Mutating a nanobody against a bacterial response regulator

The target is a response regulator transcription factor from a Solirubrobacterales bacterium: MLPTVTETARIVVCEDDEPTLELLCDHLTADRFATFPAPTASDAMRLCVYNQPDLMLLDLGLPDAAGLDLLREIRNPDRTVNRIDPGLGVIIVSGRSTERDRVRGLAEGADDYVLKPFSYGELLARINSVLRRRRSSHPVVQVGEIEINDIEHTVKVSGRYLRLSMKEYALLKVLAAEPSRVFSKEELLREVWGYRSMGHTRTLEAHCSRLRRKLDPDNGRYVVNCWGVGYRLVGP

The starting binder is a nanobody: QLQLVESGGGLVQAGGSMRLSCAASGSILFHVMGWHRQAPGKQRELVAAIFLSETDYDDSVKGRFTISRDNTKNTVYLQMNSLKVEDTAVYYCARSDLGDGSKLYWGQGTQVTVSS

The predicted pose of the binder on its target:
Amino acid sequence: MLPTVTETARIVVCEDDEPTLELLCDHLTADRFATFPAPTASDAMRLCVYNQPDLMLLDLGLPDAAGLDLLREIRNPDRTVNRIDPGLGVIIVSGRSTERDRVRGLAEGADDYVLKPFSYGELLARINSVLRRRRSSHPVVQVGEIEINDIEHTVKVSGRYLRLSMKEYALLKVLAAEPSRVFSKEELLREVWGYRSMGHTRTLEAHCSRLRRKLDPDNGRYVVNCWGVGYRLVGP
Amino acid sequence: QLQLVESGGGLVQAGGSMRLSCAASGSILFHVMGWHRQAPGKQRELVAAIFLSETDYDDSVKGRFTISRDNTKNTVYLQMNSLKVEDTAVYYCARSDLGDGSKLYWGQGTQVTVSS
Repeated sequence: MLPTVTETARIVVCEDDEPTLELLCDHLTADRFATFPAPTASDAMRLCVYNQPDLMLLDLGLPDAAGLDLLREIRNPDRTVNRIDPGLGVIIVSGRSTERDRVRGLAEGADDYVLKPFSYGELLARINSVLRRRRSSHPVVQVGEIEINDIEHTVKVSGRYLRLSMKEYALLKVLAAEPSRVFSKEELLREVWGYRSMGHTRTLEAHCSRLRRKLDPDNGRYVVNCWGVGYRLVGP
Repeated sequence: QLQLVESGGGLVQAGGSMRLSCAASGSILFHVMGWHRQAPGKQRELVAAIFLSETDYDDSVKGRFTISRDNTKNTVYLQMNSLKVEDTAVYYCARSDLGDGSKLYWGQGTQVTVSS
């Protein structure tokens, strides 16, 4: 799931250097993440068990355990133990620079590896990339006869593949995330095109019209224009 | 399947010392490990617990007992000093999960007898 206005990603920042921890948490909070500071492996474990985070920034040099041992515990397939989501996103943040260290961290199951010193902009881009990949691991959304495979970026209706433009696909995904919910025109413009105003409603209307026809050329059943408000996706 | 095997118990004179060991068949690193004891006719009670670098002790043993661990050997220790007759009990090693502290995995126990 990409970070949106309606959904906040939950990030554990596992870092024992207090100034660094505070700085990262402040930046991430300002970018609308729910942030959870963890200066020790003990804190990180409690947060993972009790708070169900989406992603962890993991410094390997923790005072009470090796960070790679924590990663191995997170990736433990035996879910009878500490009940941590083994698919939790993990970005290793480390001052260790050897190719061997990076290869080992990724081999142990980290989603990415960031070397200190780093810019916040670089870290944020990597956070968003990992969070995007996690969303894509929930592969098929089905609404009536529509199947959306977010890994392959494919859409089928009644078993037949559709060719959608990039914006038509993005629009369908937004609507399909909450079937039958009425999305306002402003909300759709913001979510699909990043617009903050209603200056582009003709673009939205054209895309909804094309998407409606592509999904059901004969009857136009799936994309419903909710006059005066917006659009929704309904199954038949 | 987790197995916990205690050792090191036996007979000791009051004022003496004894060290208990608990070997686990799997990793203990991110689990709460503890020692419990059960005196004759009494309920089993927590004596000491350890999680990573954090320790906790029953008041009756503070300053006399020390829990420690060796994660590479998956072994937990209880160093018991200044032993008293009332420390006589069967001592059990236990593991609990951080997210479900009500579920405990037990060893078979080792007898500690402190003679006057």

The site combines nonpolar target residues, including Met45, Val49, Leu70 and Val81, with polar ones such as Ser42, Arg46 and Asp64. The binder's Phe30 (CDR1), Phe51 (CDR2) and Leu98 (CDR3) converge on target Met45, while its Glu54 forms a hydrogen bond to target Ser42 and a salt bridge to Arg46.

All structures and binding effects here are computed, and none has been tested experimentally. Numbering is sequential along each chain and follows no antibody scheme. Each variant is made from, and compared with, the best design so far, called the working design.

Variant 1. S96T/G99A alters CDR3, where Ser96 has no steady target contact and Gly99 grazes target Val49, Tyr50 and Asn82. Predicted affinity rises, and both mutations are kept. Thr96 still lacks a steady partner, and Ala99 only brushes target Val49, Val81 and Arg83, so the contacts do not explain the gain.

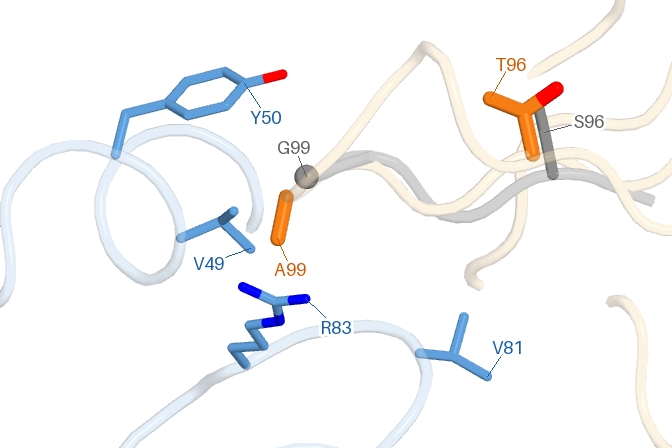
S96T/G99A near target Val49, Tyr50, Val81 and Arg83, with old side chains gray, new ones orange and target residues blue. In every panel, a dashed line is a polar contact in that particular model; only those that persist from model to model count as bonds in the text.

Variant 2. H31Y/A99G replaces His31, which rests on target Val81, and reverts the lightly engaged Ala99. Predicted affinity is essentially unchanged, and the working design stands. Tyr31 skims target Thr80, Gly99 skims Val49 and Tyr50, and binder Asp97 stops packing against target Val81. The lost contacts may be dispensable, or the mutations may offset each other.

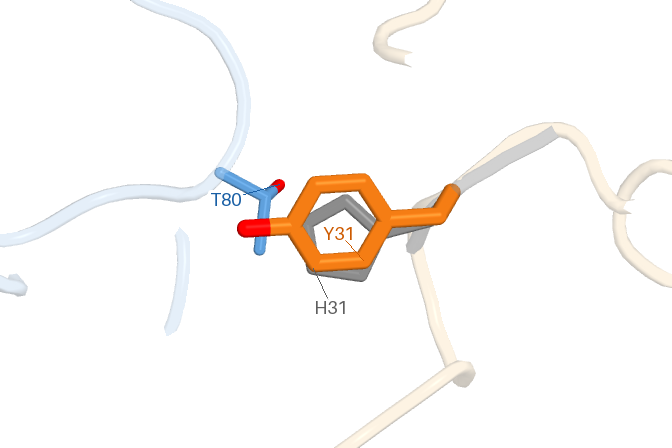
H31Y beside target Thr80, with the old binder superimposed on the new pose.

Variant 3. V32I/S53K changes Val32, which has no steady partner, and Ser53, which lightly touches target Asp64. A predicted gain brings both into the working design. Ile32 remains unengaged and binder His31 loosens from target Val81, but Lys53 lies against target Asp64 and hydrogen-bonds to the Pro63 backbone. A long, positive side chain plausibly suits this acidic loop, although its effect is not isolated.

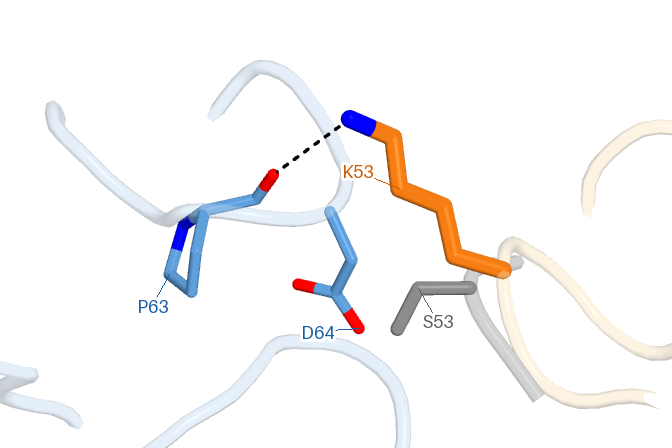
S53K beside target Pro63 and Asp64.

Variant 4. L29R/L98F/A99L enlarges three side chains. Leu29 packs against target Asp69, Leu98 against Met45, Arg46 and Val49, and Ala99 makes only glancing contacts. Predicted affinity falls sharply. No reliable pose emerges, so crowding around position 98 is only a possible explanation.

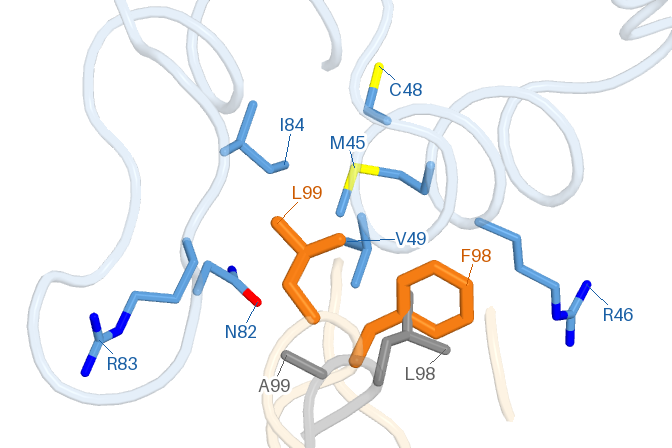
L98F/A99L superimposed on the earlier design's pose, near target Met45, Arg46, Val49 and Asn82.

Variant 5. R95Y/D97G/L104Y replaces Arg95, salt-bridged to target Asp78, along with Asp97, which lies on target Val81, and the unengaged Leu104. Predicted affinity increases greatly, and all three mutations are carried forward. Tyr95 now packs against target Val81, Gly97 grazes Val81 and Asn82, and Tyr104 has no steady contact. The nonpolar valine may prefer an aromatic neighbor to a carboxylate, but the credit belongs to the set.

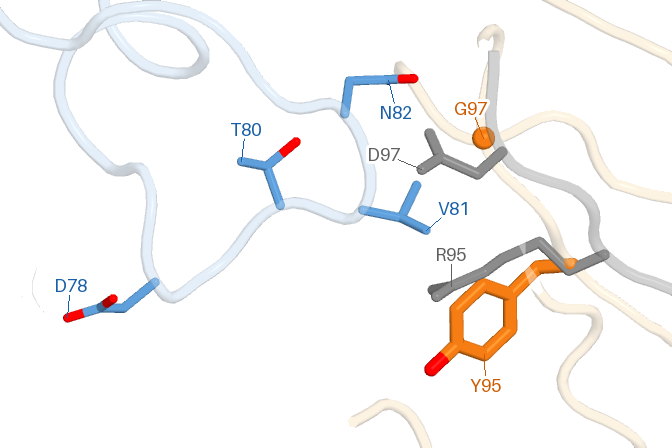
R95Y/D97G near target Asp78, Thr80, Val81 and Asn82.

Variant 6. K53S/G97D/D100G changes Lys53, on target Asp64, Gly97, near target Val81, and Asp100, whose backbone and side chain hydrogen-bond to target Tyr50. The result is a predicted loss. Ser53 only brushes Asp64, and Gly100 loses the Tyr50 bonds. Asp97 returns to Val81 as binder Tyr95 leaves it, and binder Phe51 loses target Met45. Any of these changes could contribute.

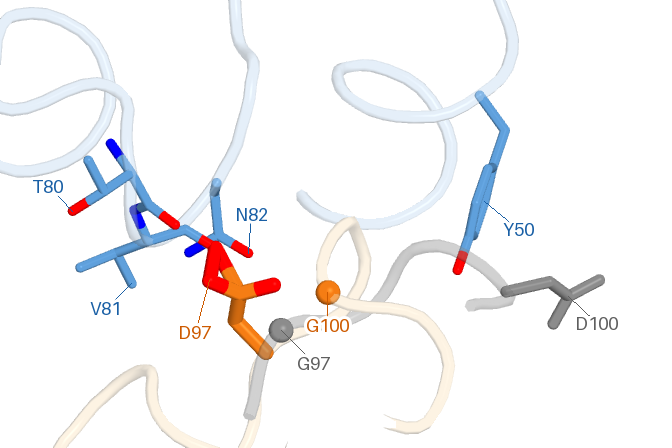
G97D/D100G near target Tyr50, Thr80, Val81 and Asn82.

Variant 7. F30Y/F51Y adds hydroxyls to Phe30, nestled among target Met45, Ala65, Asp69, Leu70 and Glu73, and Phe51, on target Ser42 and Met45. Predicted affinity decreases steeply. Tyr30 hydrogen-bonds to the Leu70 backbone but gives up Ala65 and Asp69, while Tyr51 exchanges Met45 for target Arg46. The nonpolar surface around Met45 probably accommodates one or both hydroxyls poorly.

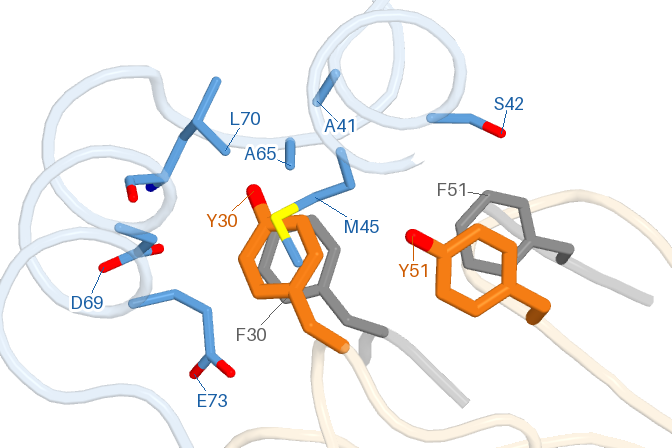
F30Y/F51Y among target Ser42, Met45, Ala65, Asp69, Leu70 and Glu73.

Variant 8. K53G/T96S/G97D removes the lysine lying on target Asp64 and changes Thr96 and Gly97, both grazing target Val81. Predicted affinity falls. Gly53 scarcely reaches Asp64, Ser96 has no steady contact, and Asp97 again takes the place of binder Tyr95 on Val81, suggesting competition between them. Binder Phe30 also loses target Ala65, and binder Glu54 approaches the like-charged target Asp43.

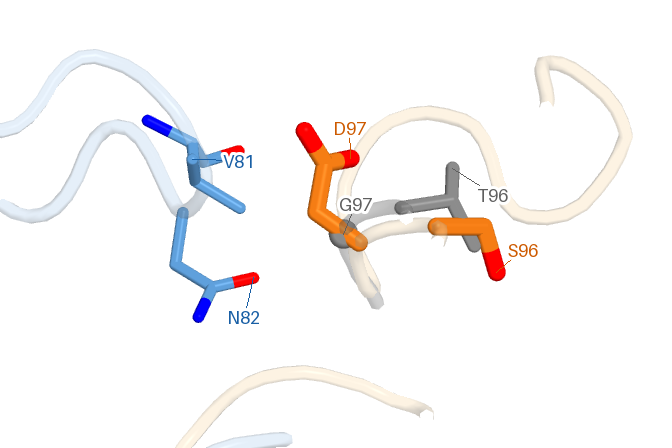
T96S/G97D beside target Val81 and Asn82.

Variant 9. F51Y/Y95W/D100V alters the residues that meet target Ser42 and Met45, Val81, and Tyr50, respectively. A predicted loss follows. Tyr51 again lacks Met45 packing, and Trp95 shifts to target Thr80. Valine cannot make the side-chain hydrogen bond to Tyr50, although Val100 packs there and keeps the backbone bond. The new contacts apparently fail to repay those lost.

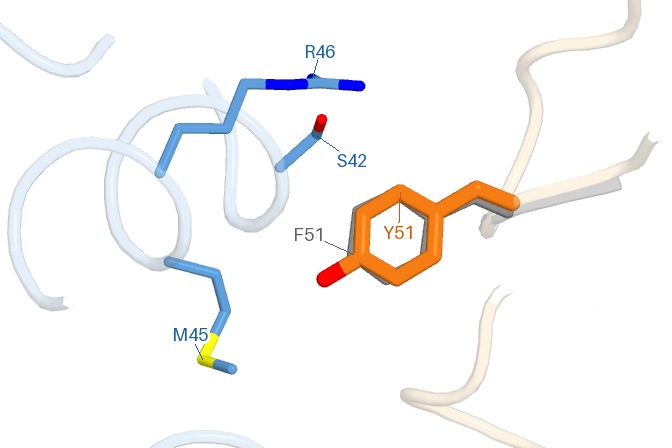
F51Y beside target Ser42, Met45 and Arg46.

Variant 10. F51L/L52F/A99G changes Phe51, on target Ser42 and Met45, Leu52, on target Ala41, Ser42 and Asp64, and Ala99, near target Val49 and Tyr50. The predicted loss is large. Phe52 gains target Ala65 while binder Phe30 loses it, Leu51 merely skims target Ser42 and Arg46, and Gly99 keeps its light contacts. A ring at 52 seems unable to substitute for one at 51.

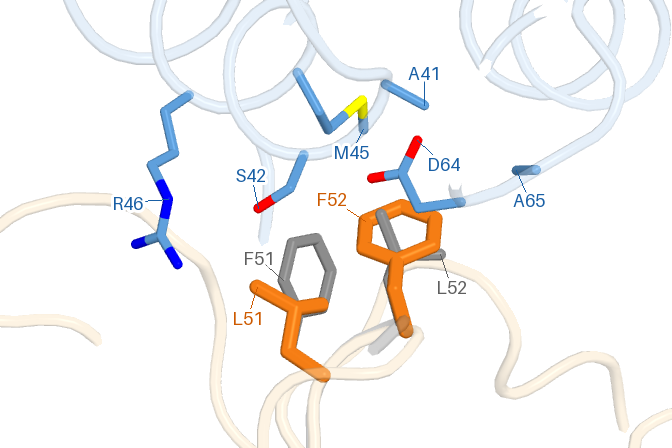
F51L/L52F near target Ala41, Ser42, Met45, Asp64 and Ala65.

Variant 11. H31V/L98N replaces His31, now only brushing target Val81, and Leu98, seated on target Met45, Arg46 and Val49. Predicted affinity falls markedly, and no dependable pose is found. A polar amide is probably a poor match for the surface that leucine covers, though H31V may also contribute.

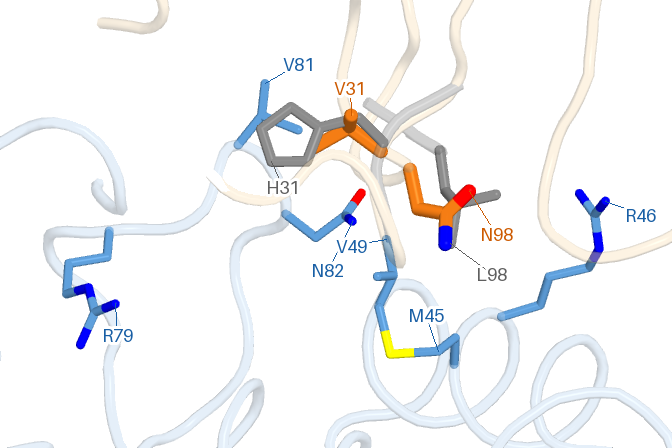
H31V/L98N superimposed on the earlier design's pose, near target Met45, Arg46, Val49 and Val81.

Variant 12. F51L/L52F/T96Q repeats the swap of the residues packed around target Ser42 and changes Thr96, which grazes target Val81. There is a large predicted loss. The pose is too uncertain to assign contacts, but the result agrees with variant 10 in casting suspicion on the swap.

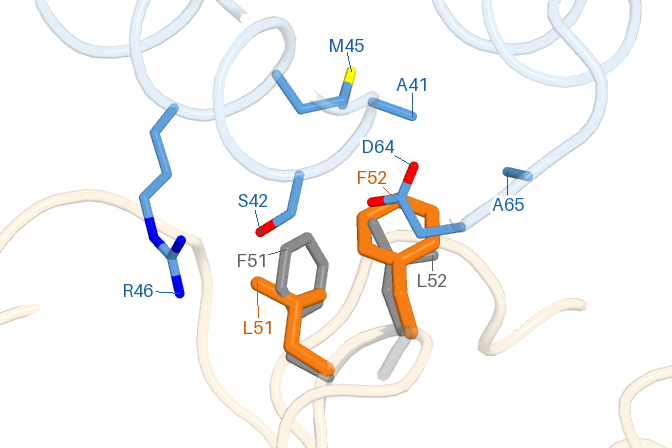
F51L/L52F with target Ala41, Ser42, Met45, Arg46 and Asp64.

Variant 13. L29N/T96I changes Leu29, resting on target Asp69, and Thr96, at the edge of target Val81. Predicted affinity decreases sharply. Asn29 hardly reaches Asp69, while Ile96 retains a light touch on Val81. Lost leucine packing may matter, but so small a contact change does not fully explain the outcome.

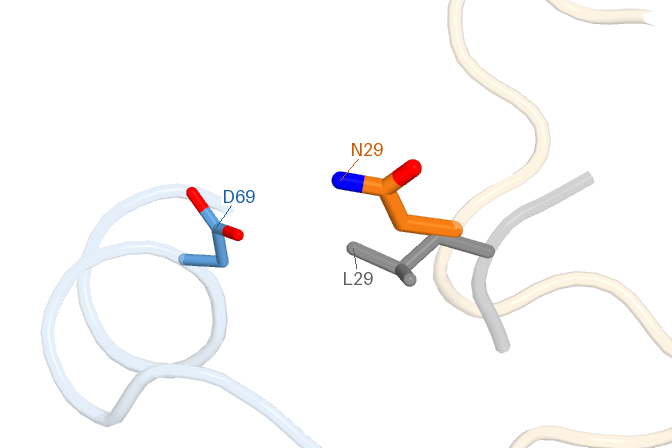
L29N beside target Asp69.

Variant 14. F30W/Y95L enlarges Phe30, in the pocket lined by target Met45 and Leu70, and removes the ring lying on target Val81. Predicted affinity decreases. Trp30 keeps the phenylalanine's contacts and adds target Ala41, whereas Leu95 only grazes Val81. Weaker packing at 95 is a plausible cause, though the tryptophan could carry its own cost.

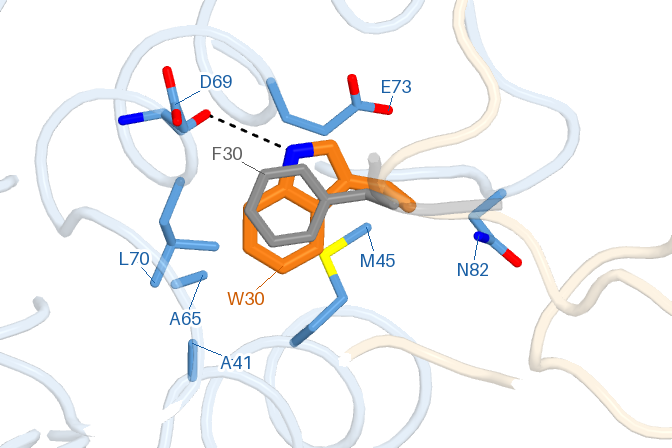
F30W among target Ala41, Met45, Ala65, Asp69, Leu70 and Glu73.

Variant 15. F51N/D100E replaces Phe51, against target Ser42 and Met45, and lengthens Asp100, bonded to target Tyr50. The pair brings a large predicted loss. Asn51 has no steady contact, and Glu100 keeps only the backbone bond. Binder Phe30 trades target Ala65 and Asp69 for Ala41, which binder Leu52 loses. A new salt bridge from binder Lys53 to target Asp43 apparently cannot compensate.

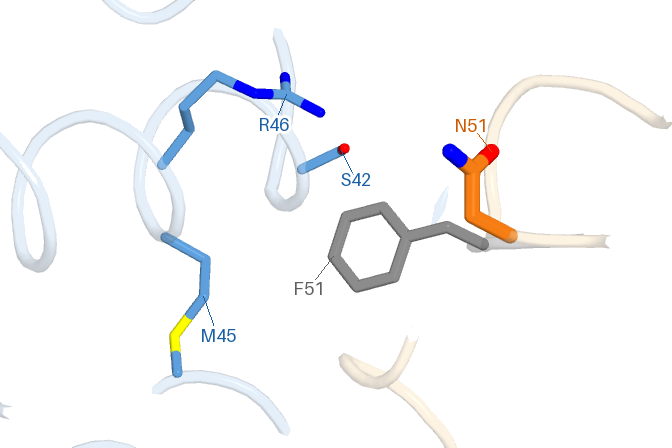
F51N beside target Ser42, Met45 and Arg46.

Variant 16. F30V/H31M/L52N changes Phe30 in its pocket, His31 near target Val81, and Leu52 on target Ala41, Ser42 and Asp64. Predicted affinity falls steeply. Met31 packs against Val81, but Val30 retains only target Met45 and Glu73, and Asn52 only Ser42. Binder Phe51 also loses Met45, and binder Glu54 its bond to Ser42. Reduced nonpolar bulk probably leaves the site underfilled.

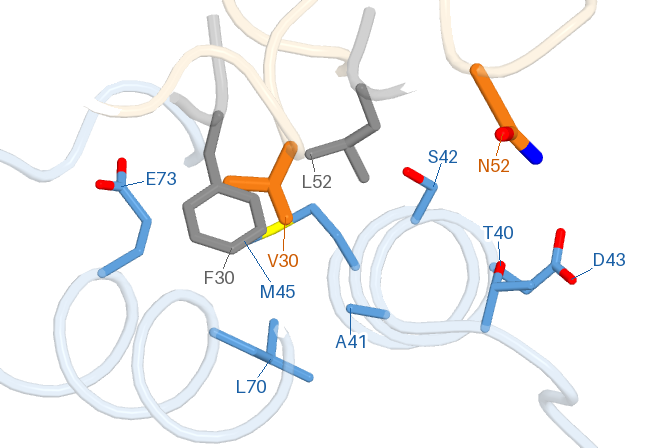
F30V/L52N near target Ala41, Ser42, Met45, Leu70 and Glu73.

The best design overall carries V32I/S53K/R95Y/S96T/D97G/G99A/L104Y, from variants 1, 3 and 5. It has a confidently modeled interface and a large predicted gain over the start.

Its sequence is: QLQLVESGGGLVQAGGSMRLSCAASGSILFHIMGWHRQAPGKQRELVAAIFLKETDYDDSVKGRFTISRDNTKNTVYLQMNSLKVEDTAVYYCAYTGLADGSKYYWGQGTQVTVSS

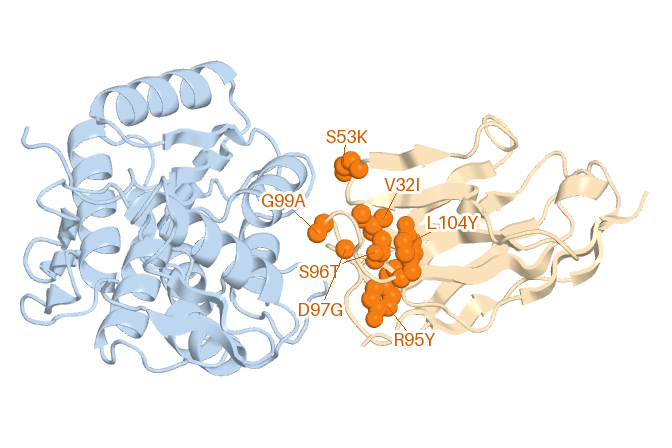
The final complex, with the target pale blue, the binder pale orange and side chains that differ from the start as orange spheres.

For this target, the predictions favor a nonpolar binder core: Phe30 in the pocket by target Met45 and Leu70, Phe51 across target Ser42 and Met45, and Leu98 on target Met45, Arg46 and Val49. Binder Leu29 and Leu52 flank this core, and Tyr95 and Tyr105 cover target Val81, with glycine at 97 apparently leaving room. At the polar edge, they favor binder Lys53 beside target Asp64, binder Glu54 paired with target Ser42 and Arg46, and binder Asp100 bonded to target Tyr50.

The predictions disfavor variants that shrink or hydroxylate the rings at 30 and 51, put polar side chains at 29, 52 or 98, put phenylalanine at 52 or 98, or restore Asp97 alongside Tyr95. Because every variant combines mutations, these preferences for individual positions remain inferences.